# Side-chain edits in a minibinder against ribonuclease VapC

The target was ribonuclease VapC from Pseudomonadota: MIILDTNVVSELMKAEPDEQVIAWLGQQPVASLFTTTITQAEIFYGLSLLPEGRRKQALLEAANLMFIEDLADRILSFDASAAMSYSDILGERRRAGKTMSQFNAQIAAIAQSRGAKLATRNVKDFIDSGIDIVDPWRR

The starting binder was: SIIYFVRGAAEVIKNGRPEYIAARIQFDLRNNVVIVEAVVEDSRFRVRIDLNGPRARAEAEVDTDDPDLDVEFGVLAQGRRYVVRVTKDGADVR

In silico complex, binder last:
Amino acid sequence: MIILDTNVVSELMKAEPDEQVIAWLGQQPVASLFTTTITQAEIFYGLSLLPEGRRKQALLEAANLMFIEDLADRILSFDASAAMSYSDILGERRRAGKTMSQFNAQIAAIAQSRGAKLATRNVKDFIDSGIDIVDPWRR
Amino acid sequence: SIIYFVRGAAEVIKNGRPEYIAARIQFDLRNNVVIVEAVVEDSRFRVRIDLNGPRARAEAEVDTDDPDLDVEFGVLAQGRRYVVRVTKDGADVR
Repeated sequence: MIILDTNVVSELMKAEPDEQVIAWLGQQPVASLFTTTITQAEIFYGLSLLPEGRRKQALLEAANLMFIEDLADRILSFDASAAMSYSDILGERRRAGKTMSQFNAQIAAIAQSRGAKLATRNVKDFIDSGIDIVDPWRR
Repeated sequence: SIIYFVRGAAEVIKNGRPEYIAARIQFDLRNNVVIVEAVVEDSRFRVRIDLNGPRARAEAEVDTDDPDLDVEFGVLAQGRRYVVRVTKDGADVR
């Protein structure tokens, strides 16, 4: 099980996605690729900030279809098991002298509660949190 | 890489004018096939681009009430750019 962070999922929506990221994604079993409701919220909020127009409308439709069809049954929620992991995630970061955003802590807690790897470009935001991290932009 | 997709806004030429549409582009590199699915206003199409053989071939399922539908877009696959054109009667690729 690999959880895709917001920056990885956003790459799938770009007109010209990074070739290394696409190649890495194509090497993974599709059934192993998950995301979170936190990522879903971040993507739709980010799209809401775009100027009104045809491009925004097309992106909103594409995002909706991606979560409904492409990622169907593979969107993880911040559940009770993840809530128990949340304090451990922040505790690991605090012991390392580091802070963590609430959204990143929730994503990391979901990953820890499932024994999942987290795929992200922002390795620095998740290091020393007690989870396995993969950076699809680096080999 | 065997199968992957991109889902986003594609810039196309629709009836001679630039437009953005929501599109899904699936790459099946094992079979050398690209599948493009899109909705353009009240028209829908699914284009299968077969990259096998001396030149690419396209087949499409087109659901439209517009007899003058003409949508053109580019697809990059295996280092080559293909130009796909979709009408009410199907699709062509060059």

All structures and binding outcomes here were computed predictions, not laboratory measurements.

## Design 1

With Tyr4Val/Glu19Asp introduced, the binder's predicted affinity rose, and this design became the incumbent. On the binder's first strand, Tyr4 had touched target Ile22, whereas Val4 reached Leu25 too. Binder Asp19 preserved the salt bridge to target Arg54. Compact, strand-favoring valine may have suited that hydrophobic helix face better, although neither edit was tested alone.

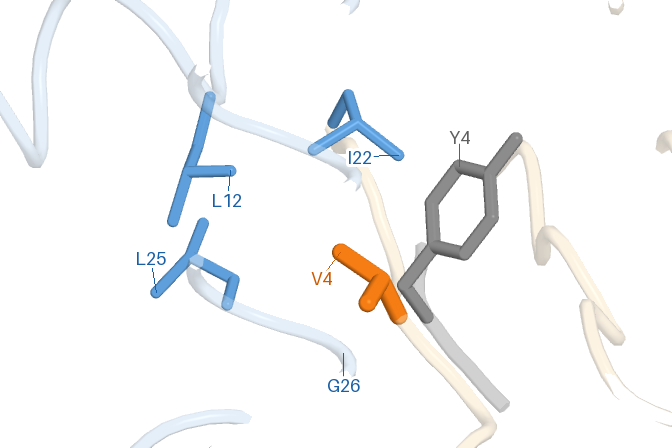
Tyr4Val near target Ile22 and Leu25, with the old side chain gray, the new orange and target residues blue. These views use one predicted model apiece and draw its polar contacts as dashes; the text goes by what most predictions agree on, which may be fewer bonds.

## Design 2

Val6Lys/Val40Tyr was a predicted regression from the incumbent and was dropped. Binder Val6 had rested against target Leu12 and Pro17. Lysine gave up Leu12 and hydrogen-bonded to the target's Ala15 backbone, while binder Tyr40 bonded to target Arg54. The pose shifted, and the new polar bonds apparently did not repay lost hydrophobic contacts, including those with target Ile22 and Leu25.

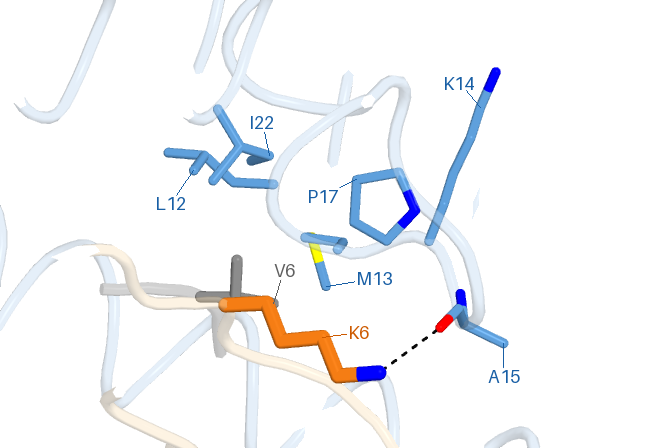
Val6Lys beside target Leu12, Ala15 and Pro17.

## Design 3

Swapped into the incumbent, Tyr20Phe/Leu76Ala scarcely altered predicted binding and was not kept. Binder Phe20 lay against target Arg54 and Arg55 as tyrosine had, suggesting that the hydroxyl was dispensable. Binder Ala76 retained target Glu16 but no longer reached Glu19.

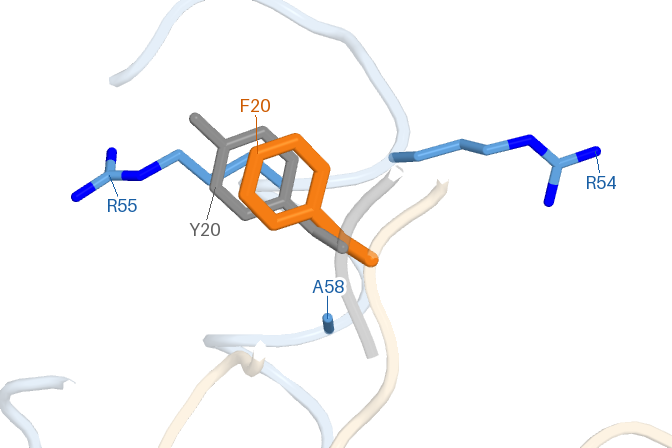
Tyr20Phe beside target Arg54 and Arg55.

## Design 4

With Phe5Tyr/Val6Tyr introduced, modelled affinity held roughly steady, so the incumbent stayed. Binder position 5 moved from target Asp70 to Leu12, and Tyr6 spread along target Leu12 through Ala15. The shifted pose lost contacts with target Ile22 and Leu25, perhaps cancelling those gains.

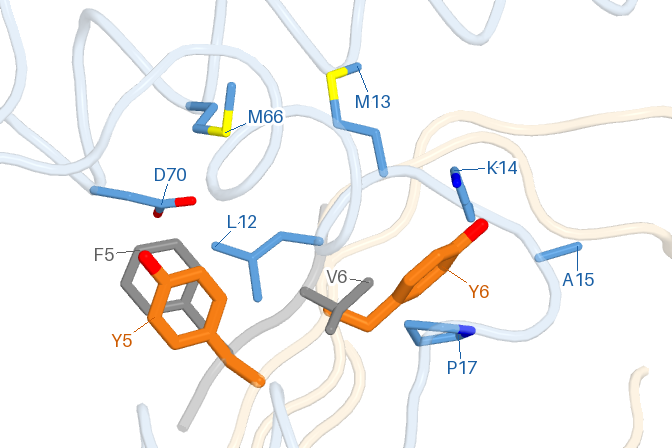
Phe5Tyr/Val6Tyr near target Leu12 through Ala15 and Asp70.

## Design 5

Ile25Val/Gly79Ser was a large computed regression and was discarded. Shortening binder Ile25 removed a glancing contact with target Ala15. In a binder loop, Gly79 had made a backbone hydrogen bond to target Glu19, whereas serine only grazed target Glu16. That loop may have needed glycine's flexibility, but the two effects were not separated.

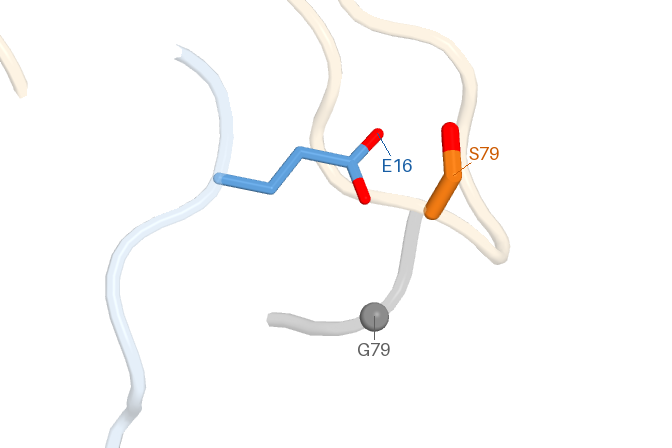
Gly79Ser near target Glu16, with the old binder overlaid on the new pose.

## Design 6

Placed in the incumbent, Arg7Val/Ala9Asp severely impaired predicted binding and was rejected. Binder Arg7 had formed salt bridges with target Glu69 and Asp70, while Ala9 had nestled against target Ala58 and Leu59. The new complex could not be modelled reliably. Removing the charge pairing and pushing a carboxylate against nonpolar residues were both plausible causes.

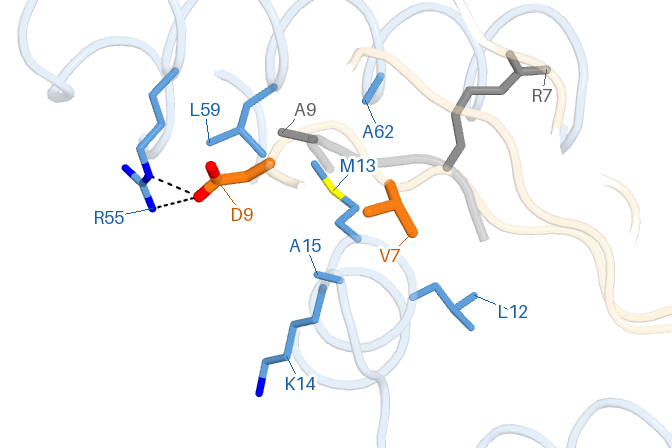
Arg7Val/Ala9Asp with target Leu12, Leu59 and Ala62.

## Design 7

With Ser1Asp introduced, expected affinity stayed about level, and the incumbent stood. Binder Ser1 had lacked a stable partner, while aspartate met target Pro29 and hydrogen-bonded to the Val30 backbone. Extra contacts at a chain end may barely repay the cost of ordering it.

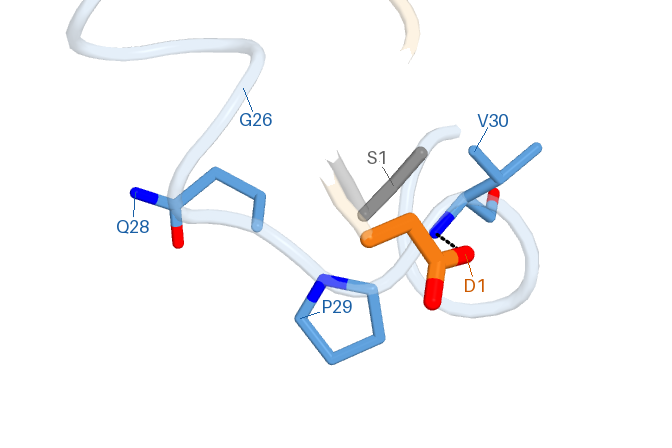
Ser1Asp beside target Pro29 and Val30.

## Design 8

Tyr20Ala/Gln78Tyr fell far below the incumbent in predicted binding and was dropped. On the binder's third strand, Ala20 still touched target Arg54 but lost Arg55. Binder Tyr78 preserved the backbone hydrogen bond to target Glu19. The missing ring, a broad surface for arginines to lie against, was therefore the likelier cause.

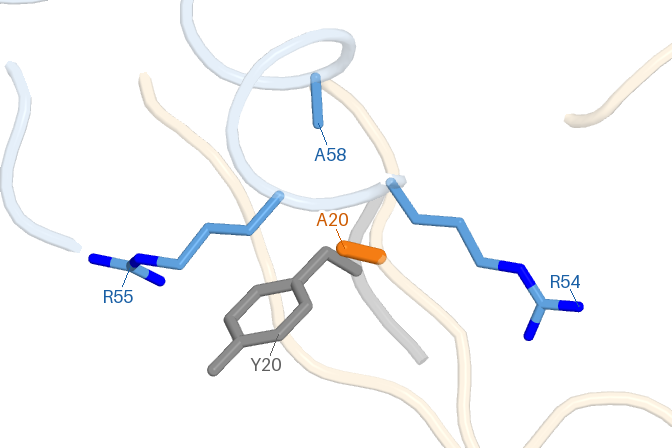
Tyr20Ala beside target Arg54 and Arg55.

## Design 9

Swapped in, Arg7Ile/Leu76His sharply weakened modelled binding and was not retained. Binder Ile7 touched only target Ala15, forfeiting arginine's salt bridges, its backbone bond to target Leu12 and its contacts with Ala62, Leu65 and Met66. Binder His76 lost target Glu19, but so had the tolerated alanine, which pointed to position 7.

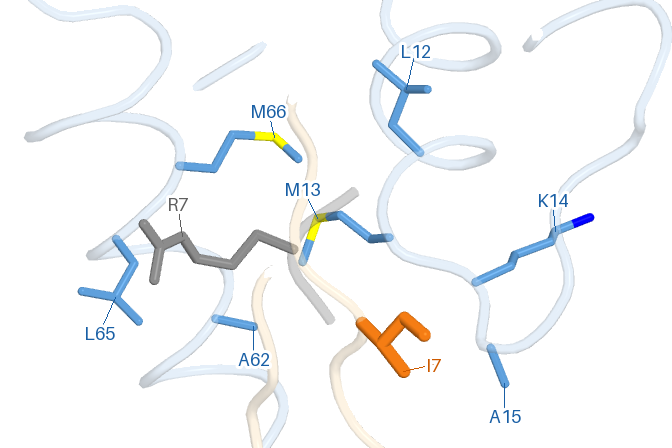
Arg7Ile with target Leu12, Ala15, Leu65 and Met66.

## Design 10

With Gly8Pro introduced, predicted affinity rose, and the edit joined the incumbent. Binder Gly8 had only brushed target Met13 and Ala62, whereas proline settled against the target loop at Lys14 and Ala15. Its ring added nonpolar surface and may also have stiffened the binder loop carrying Arg7.

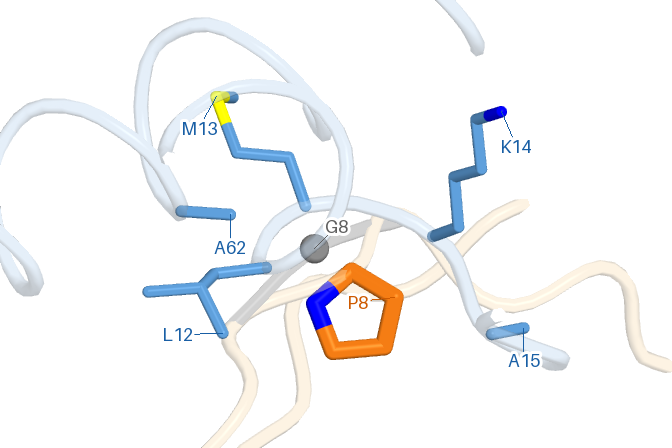
Gly8Pro beside target Lys14 and Ala15.

## Design 11

Arg7Val/Pro8Phe was a steep predicted regression, leaving the incumbent in place. Binder Val7 kept the backbone bond to target Leu12 and the contacts with Ala62, Leu65 and Met66, but lost the salt bridges. This suggested that charge mattered, although binder Phe8, which added target Met13, also removed proline's rigidity.

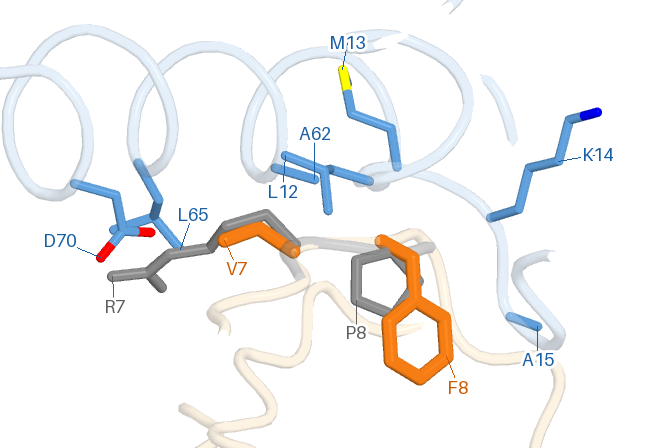
Arg7Val/Pro8Phe near target Leu12, Met13 and Asp70.

## Design 12

Put into the incumbent, Leu76Arg left computed binding essentially unchanged and was not adopted. Binder Leu76 had touched target Glu16 and Glu19. Arginine retained only Glu16 and formed no salt bridge, so nearby opposite charge brought no evident benefit.

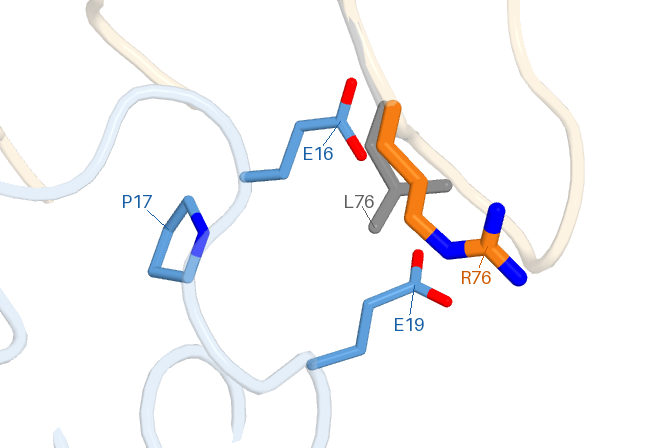
Leu76Arg beside target Glu16 and Glu19.

## Design 13

With Arg7Pro/Phe27Asp introduced, predicted affinity fell steeply, and the pair was rejected. No dependable binding arrangement emerged, so only the old contacts offered clues. Proline lacked binder Arg7's charge and backbone NH, while aspartate replaced a binder ring that had covered hydrophobic target Pro17 and Ile22.

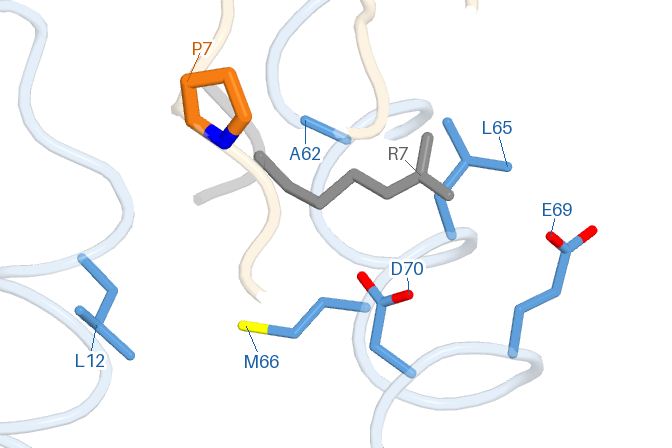
Arg7Pro with target Leu12, Glu69 and Asp70.

## Design 14

Tyr20Phe showed little predicted change from the incumbent and was not carried forward. Either binder ring lay against target Arg54 and Arg55. Tested alone, the edit supported the inference that the hydroxyl contributed little.

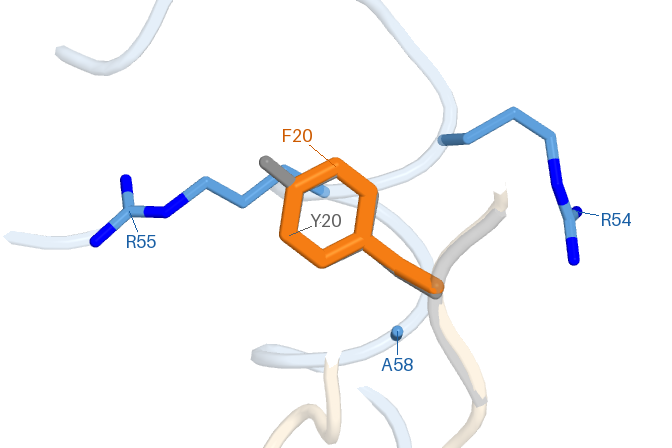
Tyr20Phe near target Arg54, Arg55 and Ala58.

## Design 15

Swapped in, Ser1Asp/Val33Ile hardly altered expected binding, and the incumbent remained. Binder Asp1 again gained target Pro29 and Val30 without evident benefit. Binder position 33, on the fourth strand, made no lasting target contact with either side chain.

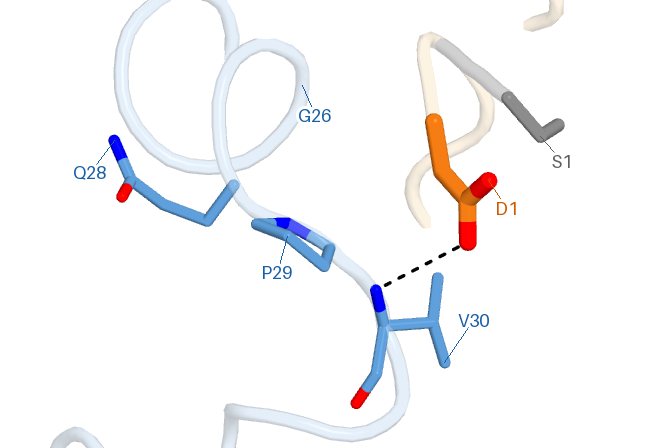
Ser1Asp near target Gln28, Pro29 and Val30.

## Design 16

With Ile2Trp/Ala10Leu introduced, modelled affinity rose, and both edits were kept. Binder Ile2 had leaned on target Gly26; now Trp2 and Ser1 both made backbone-to-backbone hydrogen bonds with it. Binder Leu10, like alanine, only skimmed target Ala15. Better backbone pairing was a plausible explanation, though neither edit was isolated.

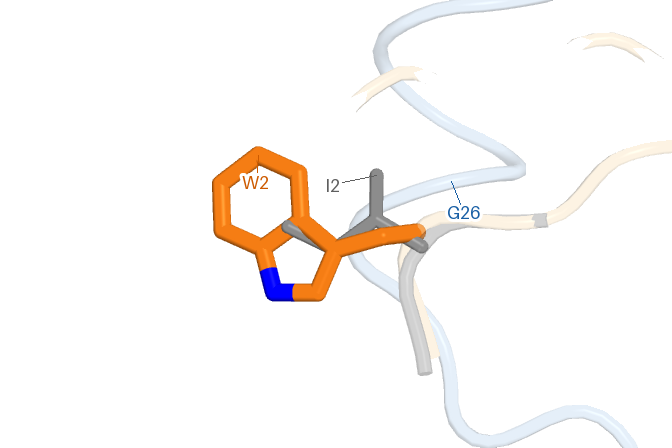
Ile2Trp beside target Gly26.

## What the predictions favored

Design 16 was the best overall, carrying Ile2Trp/Tyr4Val/Gly8Pro/Ala10Leu/Glu19Asp and ranking far above the start in predicted binding.

Its sequence was: SWIVFVRPALEVIKNGRPDYIAARIQFDLRNNVVIVEAVVEDSRFRVRIDLNGPRARAEAEVDTDDPDLDVEFGVLAQGRRYVVRVTKDGADVR

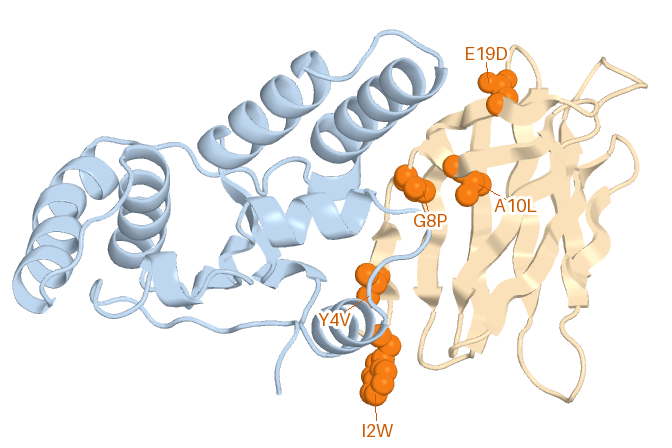
The final complex, with the target pale blue, the binder pale orange and side chains differing from the start as orange spheres.

The predictions favored arginine at binder position 7, where it lay along a target helix and paired with Glu69 and Asp70. Every design replacing it fared far worse, although each carried a second edit. Proline at neighboring position 8 gave the only gain traced to a single edit.

Elsewhere on the binder, the favored designs had valine at 4 and phenylalanine at 27 against the target patch around Ile22, and an uncharged side chain at 6 touching target Leu12. They also had a small nonpolar residue at 9, an acid at 19 facing target Arg54, an aromatic ring at 20, glycine at 79, and an amino terminus carrying Trp2 and paired with target Gly26.

On the evidence of paired edits, the predictions discouraged lysine at binder position 6, aspartate at 9 or 27, alanine at 20, and Ile25Val together with Gly79Ser. Adding charge at binder position 1 or 76 made little predicted difference.